# Nanobody design against a helix-turn-helix domain-containing protein

The target is a helix-turn-helix domain-containing protein from unclassified Chloroflexota.

Target sequence: MQKRIKIKDIASYCMVSKTTVRRWIENGKLRAIRLPSGHYRINRVDYRRFLESCEIPLTGSSFGSKSKEERG

Starting nanobody, numbered sequentially along the chain: QVQLQESGGGLEQPGGSLRLSCATSGVIFSFNIMGWYRQAPGKQRELVATFNSGGSTKYADFVEGRFTISRDNAKNTVYLQMNGLRPEDTAVYYCHAFKVDPGTDAPYSYWGQGTQVTVSS

Every gain, loss or lack of change described here is computed rather than measured, as is every structure.

## Round 1: tryptophan in place of Ile33, arginine in place of His96

With Trp33 in CDR1 and Arg96 in CDR3, predicted binding is far weaker than for the starting design. Both original residues rest against target Pro57, and the histidine also hydrogen-bonds to the backbone of target Glu55. The variant has no reliable pose. Two larger side chains may crowd the proline, though either replacement alone could be responsible.

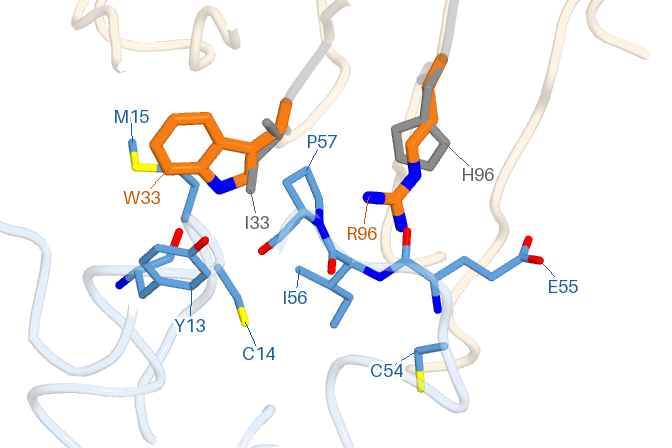
Tryptophan in place of Ile33 and arginine in place of His96, overlaid on the earlier pose near target Glu55 and Pro57, with old side chains gray, new ones orange and target residues blue. Here and below, any dashes link polar atoms that lie close in one sampled model; the description keeps to bonds found in a majority of the models.

## Round 2: valine in place of Tyr59, tyrosine in place of Ser109

This pair of replacements is predicted to be very damaging. Binder position 59, in CDR2, makes no lasting target contact with either side chain. In CDR3, Ser109 hydrogen-bonds to the backbone of target Cys54 and Glu55, whereas tyrosine only leans against them, and the pose shifts. Losing those bonds is a plausible cause, but valine could also disturb the nanobody itself.

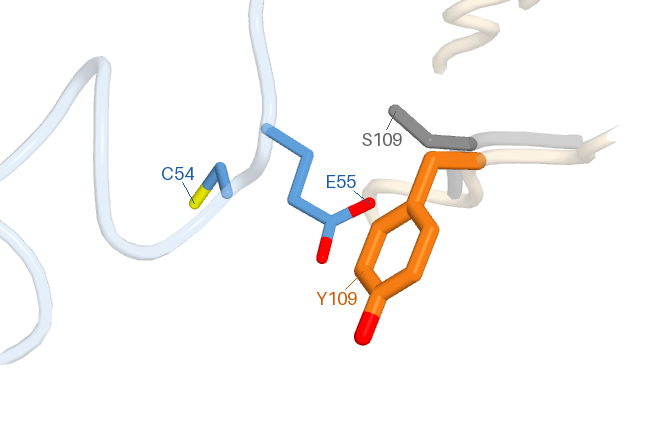
Tyrosine in place of Ser109, beside target Cys54 and Glu55.

## Round 3: aspartate in place of Asn52

The Asp52 variant is expected to be a much weaker binder. Asn52, in CDR2, lies against target Met15, and after the replacement the nanobody cannot be placed with confidence. Since the two side chains are nearly the same size, the likely difficulty is a charge next to the nonpolar methionine.

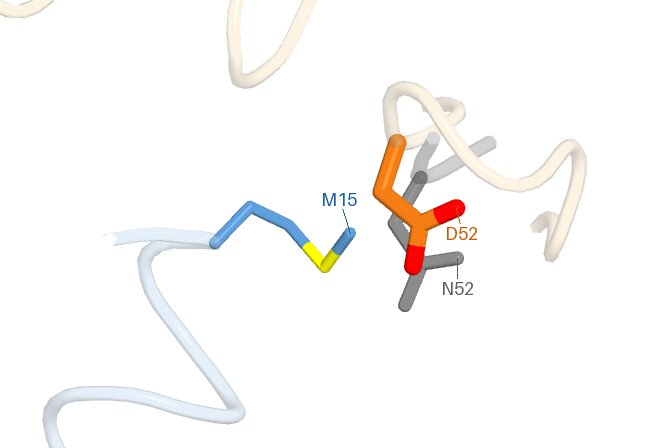
Aspartate in place of Asn52, beside target Met15.

## Round 4: arginine in place of Lys99

Arginine here is predicted to be tolerated, with little change in binding. This CDR3 position keeps its positive charge, and neither side chain engages the target consistently, which fits the neutral result. The starting design remains the current lead.

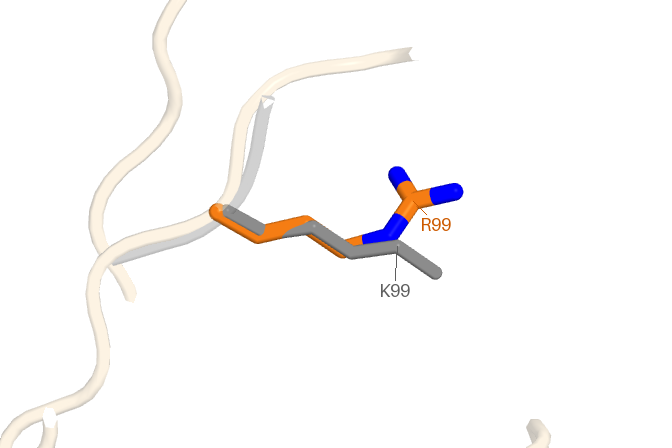
Arginine in place of Lys99, with no target residue near enough to draw.

## Round 5: valine in place of Asn32, histidine in place of Asp105

Together, Val32 and His105 make predicted binding far weaker. Asn32, in CDR1, hydrogen-bonds to the backbone of target Met15. Asp105, in CDR3, meets a target helix, touching and hydrogen-bonding to Thr20, forming a salt bridge with Arg23 and bonding through its own backbone to Trp24.

No dependable pose emerges for the variant. Valine's side chain cannot hydrogen-bond and histidine lacks the negative charge, so either loss could matter.

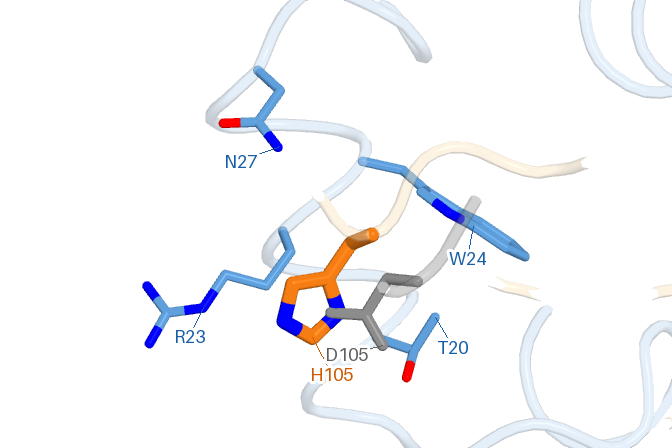
Histidine in place of Asp105, near target Thr20, Arg23 and Trp24.

## Round 6: serine in place of Pro102, glutamate in place of Ala106

These two CDR3 replacements are predicted to be advantageous. Ala106 has no stable partner, but glutamate reaches target Lys29 and forms a salt bridge. Binder position 102 has no steady contact before or after, while binder Lys58 newly settles against target Thr59.

The charge pair is the most visible explanation, although removing a proline may also change how the loop bends, and neither replacement is tested alone. Both are carried forward in the current lead.

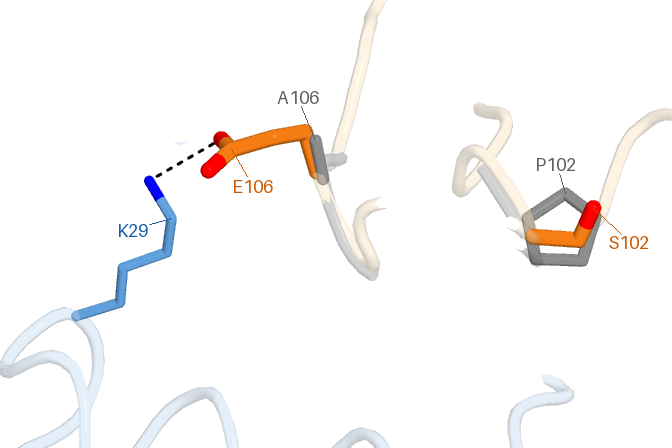
Glutamate in place of Ala106 and serine in place of Pro102, with target Lys29.

## Round 7: histidine in place of Val100, leucine in place of Asp105

Compared with the current lead, the variant with His100 and Leu105 is expected to bind far more weakly. Val100, in CDR3, nestles against target Val16 and Trp24, a nonpolar patch that may not accept a larger, more polar ring. Leucine cannot reproduce the aspartate's side-chain bonds to target Thr20 and Arg23. The pose is uncertain, and the two effects cannot be separated.

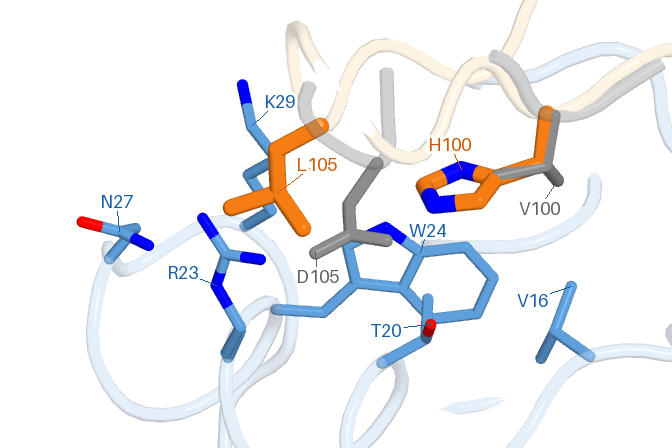
Histidine in place of Val100 and leucine in place of Asp105, near target Val16, Thr20, Arg23 and Trp24.

## Round 8: tryptophan in place of Asn52, leucine in place of Phe98

Predicted binding is much weaker with Trp52 and Leu98. In the current lead, Asn52 touches target Met15 and Phe98, in CDR3, touches target Ile56. The variant yields no trustworthy arrangement. Tryptophan may be too bulky for the asparagine's site, while leucine stays hydrophobic but changes shape.

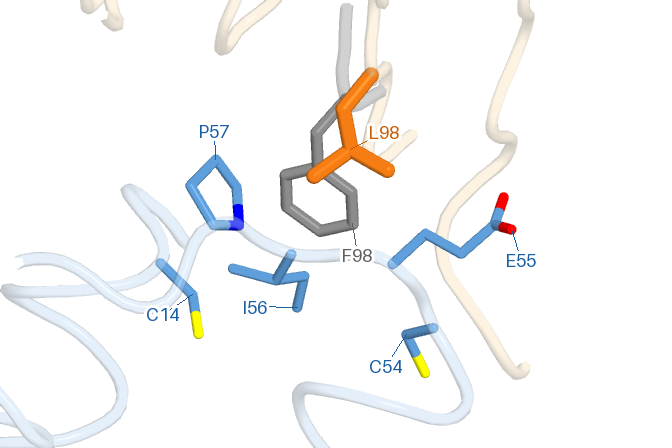
Leucine in place of Phe98, near target Cys14, Cys54 and Ile56.

## Round 9: isoleucine in place of Val100

Isoleucine here is predicted to be severely damaging. It adds just one carbon to the side chain that meets target Val16 and Trp24, yet the complex no longer has a convincing pose. This suggests a closely fitted site, where size and shape matter as well as hydrophobicity.

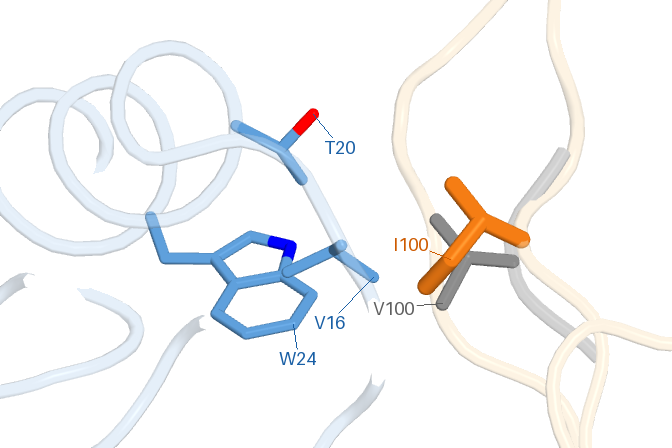
Isoleucine in place of Val100, beside target Val16, Thr20 and Trp24.

## Round 10: aspartate in place of Thr50, lysine in place of Asn52

A nanobody carrying Asp50 and Lys52 is expected to be a far weaker binder. The original CDR2 residues sit against target Pro57 and Met15, respectively, and the variant's contacts cannot be assigned reliably. Each replacement brings a charge to a nonpolar partner, which probably offers little in return for the water that the charged group must shed.

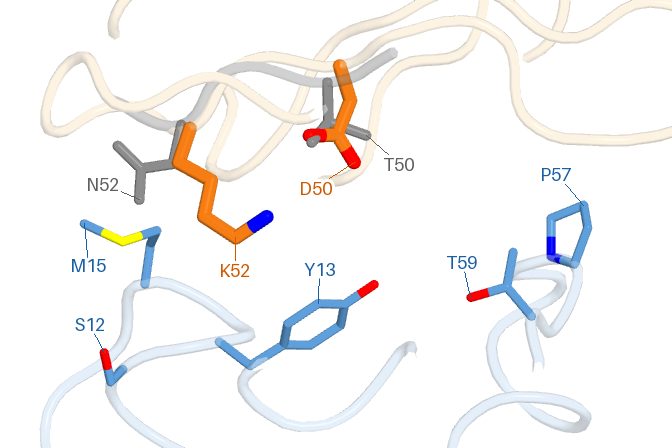
Aspartate in place of Thr50 and lysine in place of Asn52, near target Tyr13, Met15 and Pro57.

## Round 11: aspartate in place of Phe98

With Asp98, predicted binding weakens sharply. Phenylalanine offers target Ile56 a broad hydrophobic surface, whereas aspartate is short and charged, and the variant finds no well-defined pose. The position appears to need nonpolar bulk.

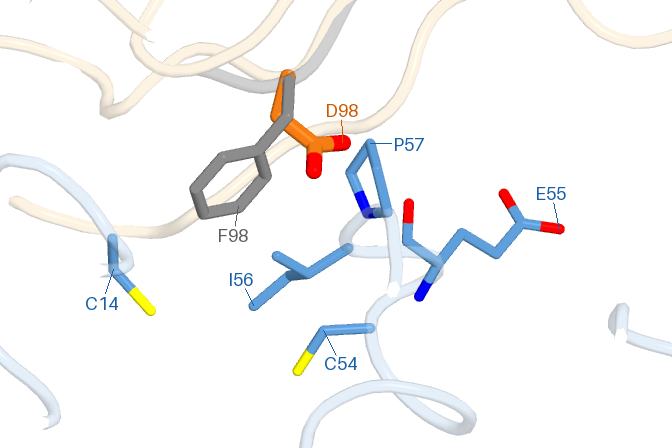
Aspartate in place of Phe98, overlaid on the earlier pose near target Cys14, Cys54 and Ile56.

## Round 12: isoleucine in place of Phe98

Isoleucine at this position is predicted to be tolerated, leaving binding about the same. It keeps the contact with target Ile56. Elsewhere, binder Ile33 gains contact with target Tyr13, and binder Asn52 hydrogen-bonds to that tyrosine's backbone. Binder Ser109 exchanges its bonds to the backbone of target Cys54 and Glu55 for one to the Glu55 side chain.

An aromatic ring therefore seems unnecessary. This also makes tryptophan the likelier problem in round 8, though leucine is not tested alone. The current lead keeps Phe98.

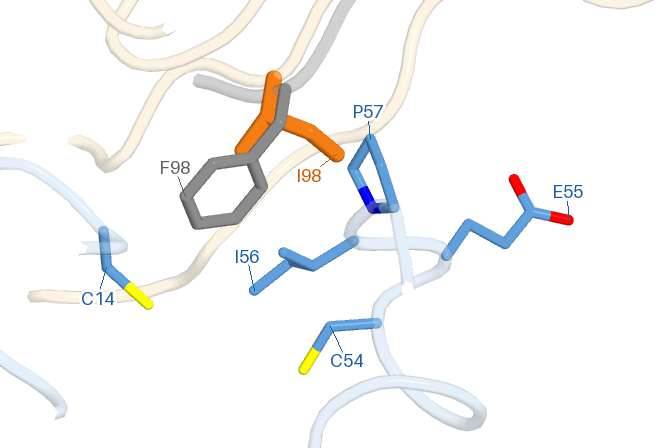
Isoleucine in place of Phe98, near target Cys14, Cys54 and Ile56.

## Round 13: glutamate in place of Asp105

The Glu105 variant is predicted to bind much more weakly. Glutamate preserves the aspartate's interactions with target Thr20, Arg23 and Trp24, but the nanobody moves. Binder Ile33 and His96 come off target Pro57, and binder Lys58 leaves target Thr59. New contacts join binder Ile33 to target Tyr13 and binder Phe98 to target Cys54. The longer side chain may keep its local bonds only by displacing the rest of the interface.

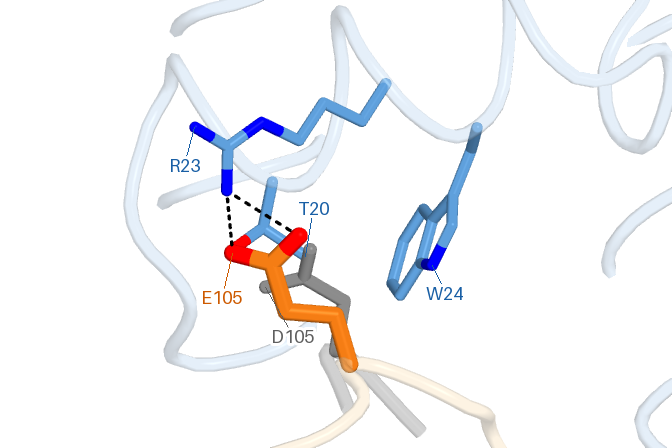
Glutamate in place of Asp105, beside target Thr20, Arg23 and Trp24.

## Round 14: arginine in place of Ser53

Arginine at this CDR2 position is predicted to be highly damaging. Serine only grazes target Met15, while arginine lies along it and hydrogen-bonds to its backbone. The pose changes, bringing binder Ile33 and Lys58 onto target Tyr13 and binder Phe98 onto target Cys54. Meanwhile, binder Ile33, Leu47 and Thr50 all lose target Pro57. The added contacts apparently do not repay the cost of accommodating a large residue here.

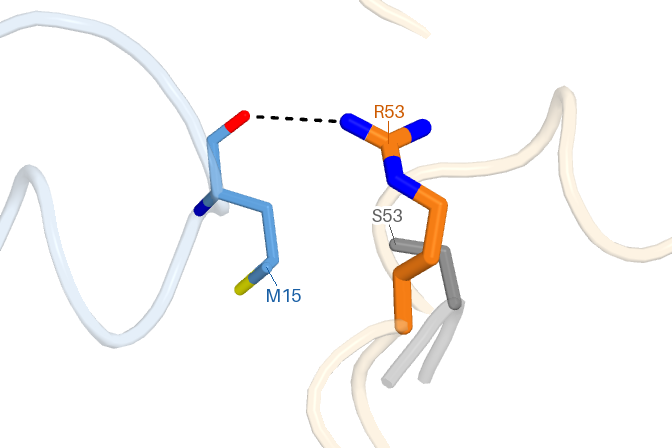
Arginine in place of Ser53, beside target Met15.

## Round 15: leucine in place of Ser53

Leu53 is expected to give a far weaker binder. Leucine makes fuller contact with target Met15 than serine does, a seemingly suitable hydrophobic pairing, so the contacts do not explain the result. Taken with arginine, it suggests that this binder position favors a small residue.

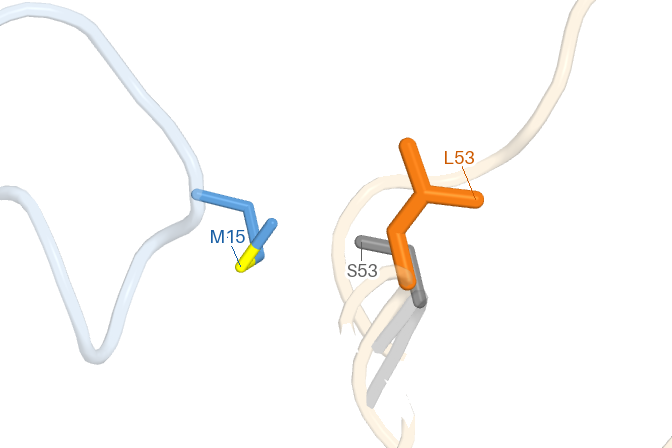
Leucine in place of Ser53, beside target Met15.

## Round 16: glutamate in place of Asn32

Predicted binding becomes far weaker with Glu32. In the current lead, Asn32 hydrogen-bonds to the backbone of target Cys14 and Met15, while the variant has no credible pose. Asparagine's amide can donate hydrogen bonds to backbone carbonyls. The side chains of glutamate and of the valine in round 5 cannot, which may explain why neither variant fares well.

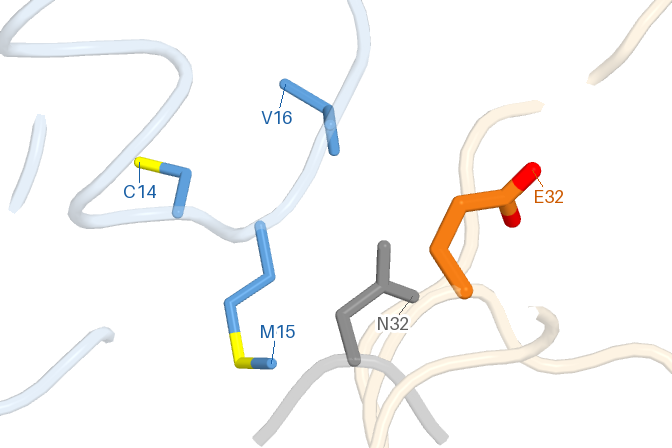
Glutamate in place of Asn32, near target Cys14, Met15 and Val16.

## Round 17: glutamate in place of Lys58

With Glu58 in CDR2, predicted binding is stronger. Lysine simply rests on target Thr59. Glutamate touches and hydrogen-bonds to both Thr59 and Ser61 of the target, and also bonds to the Ser61 backbone. Binder Ile33 gains contact with target Tyr13 as well.

A carboxylate is a good acceptor for hydroxyl groups and backbone amides, which probably explains its fit to this target loop. Glu58 joins Ser102 and Glu106 in the current lead.

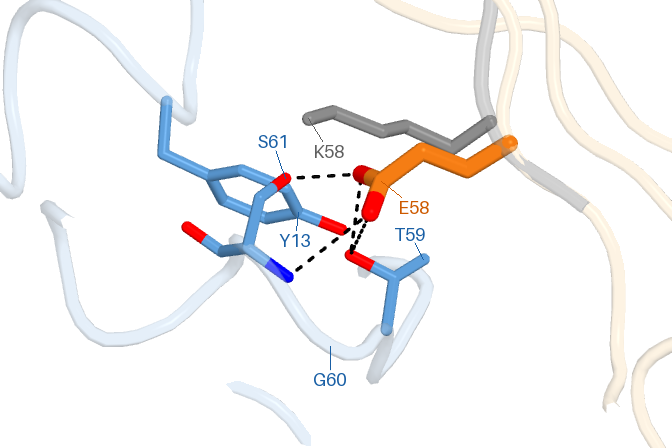
Glutamate in place of Lys58, near target Tyr13, Thr59, Gly60 and Ser61.

## Round 18: alanine in place of Gly54

Alanine here leaves predicted binding essentially unchanged. This CDR2 position only brushes target Met15 with either residue, so the added methyl group seems to neither help nor obstruct. The current lead keeps Gly54.

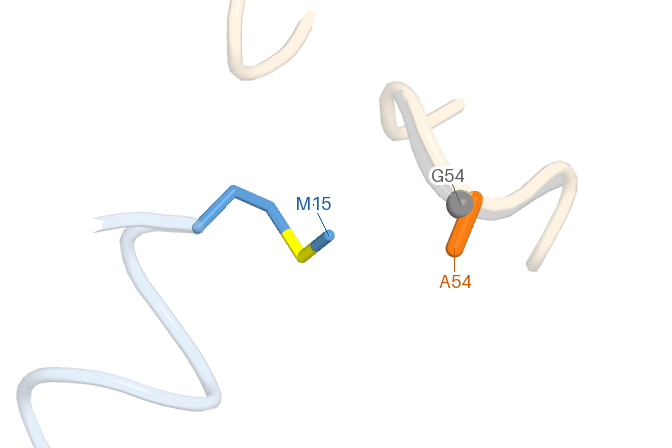
Alanine in place of binder Gly54, beside target Met15.

## The resulting design

The best design is the lead from round 17, with glutamate in place of Lys58, serine in place of Pro102 and glutamate in place of Ala106. It is expected to be a much stronger binder than the starting nanobody, and its interface is modelled with confidence.

Final sequence: QVQLQESGGGLEQPGGSLRLSCATSGVIFSFNIMGWYRQAPGKQRELVATFNSGGSTEYADFVEGRFTISRDNAKNTVYLQMNGLRPEDTAVYYCHAFKVDSGTDEPYSYWGQGTQVTVSS

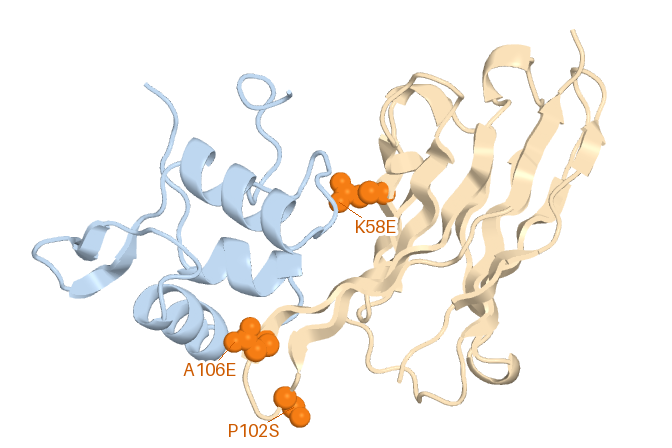
The whole final complex, with the target pale blue, the binder pale orange and the side chains that differ from the start as orange spheres.

## What this target wants from a binder

The predictions favor a closely fitted, uncharged center. Binder Ile33, Leu47, Thr50 and His96 gather around target Pro57, and poses that pull several of them away come with much weaker predicted binding. Binder position 98 needs a hydrophobic side chain against target Ile56, with phenylalanine and isoleucine both serving. Valine is favored at binder position 100, against target Val16 and Trp24, and asparagine at binder position 52, against target Met15.

Around this center, the predictions favor polar side chains of the right length. Binder Asn32 bonds to the target backbone at Cys14 and Met15, and binder Ser109 does so at Cys54 and Glu55. In the final model, framework Arg45 and Trp111 also hold target Glu55, though neither is varied. Acidic binder residues suit sites with a ready partner: Asp105 at target Thr20 and Arg23, Glu58 at target Thr59 and Ser61, and Glu106, introduced only together with Ser102, at target Lys29.

The predictions argue against charge at binder positions 32, 52 and 98, large side chains at 53, and even one extra carbon at 100 or 105. They favor adding polar contacts at the edges of the interface while leaving the central fit intact.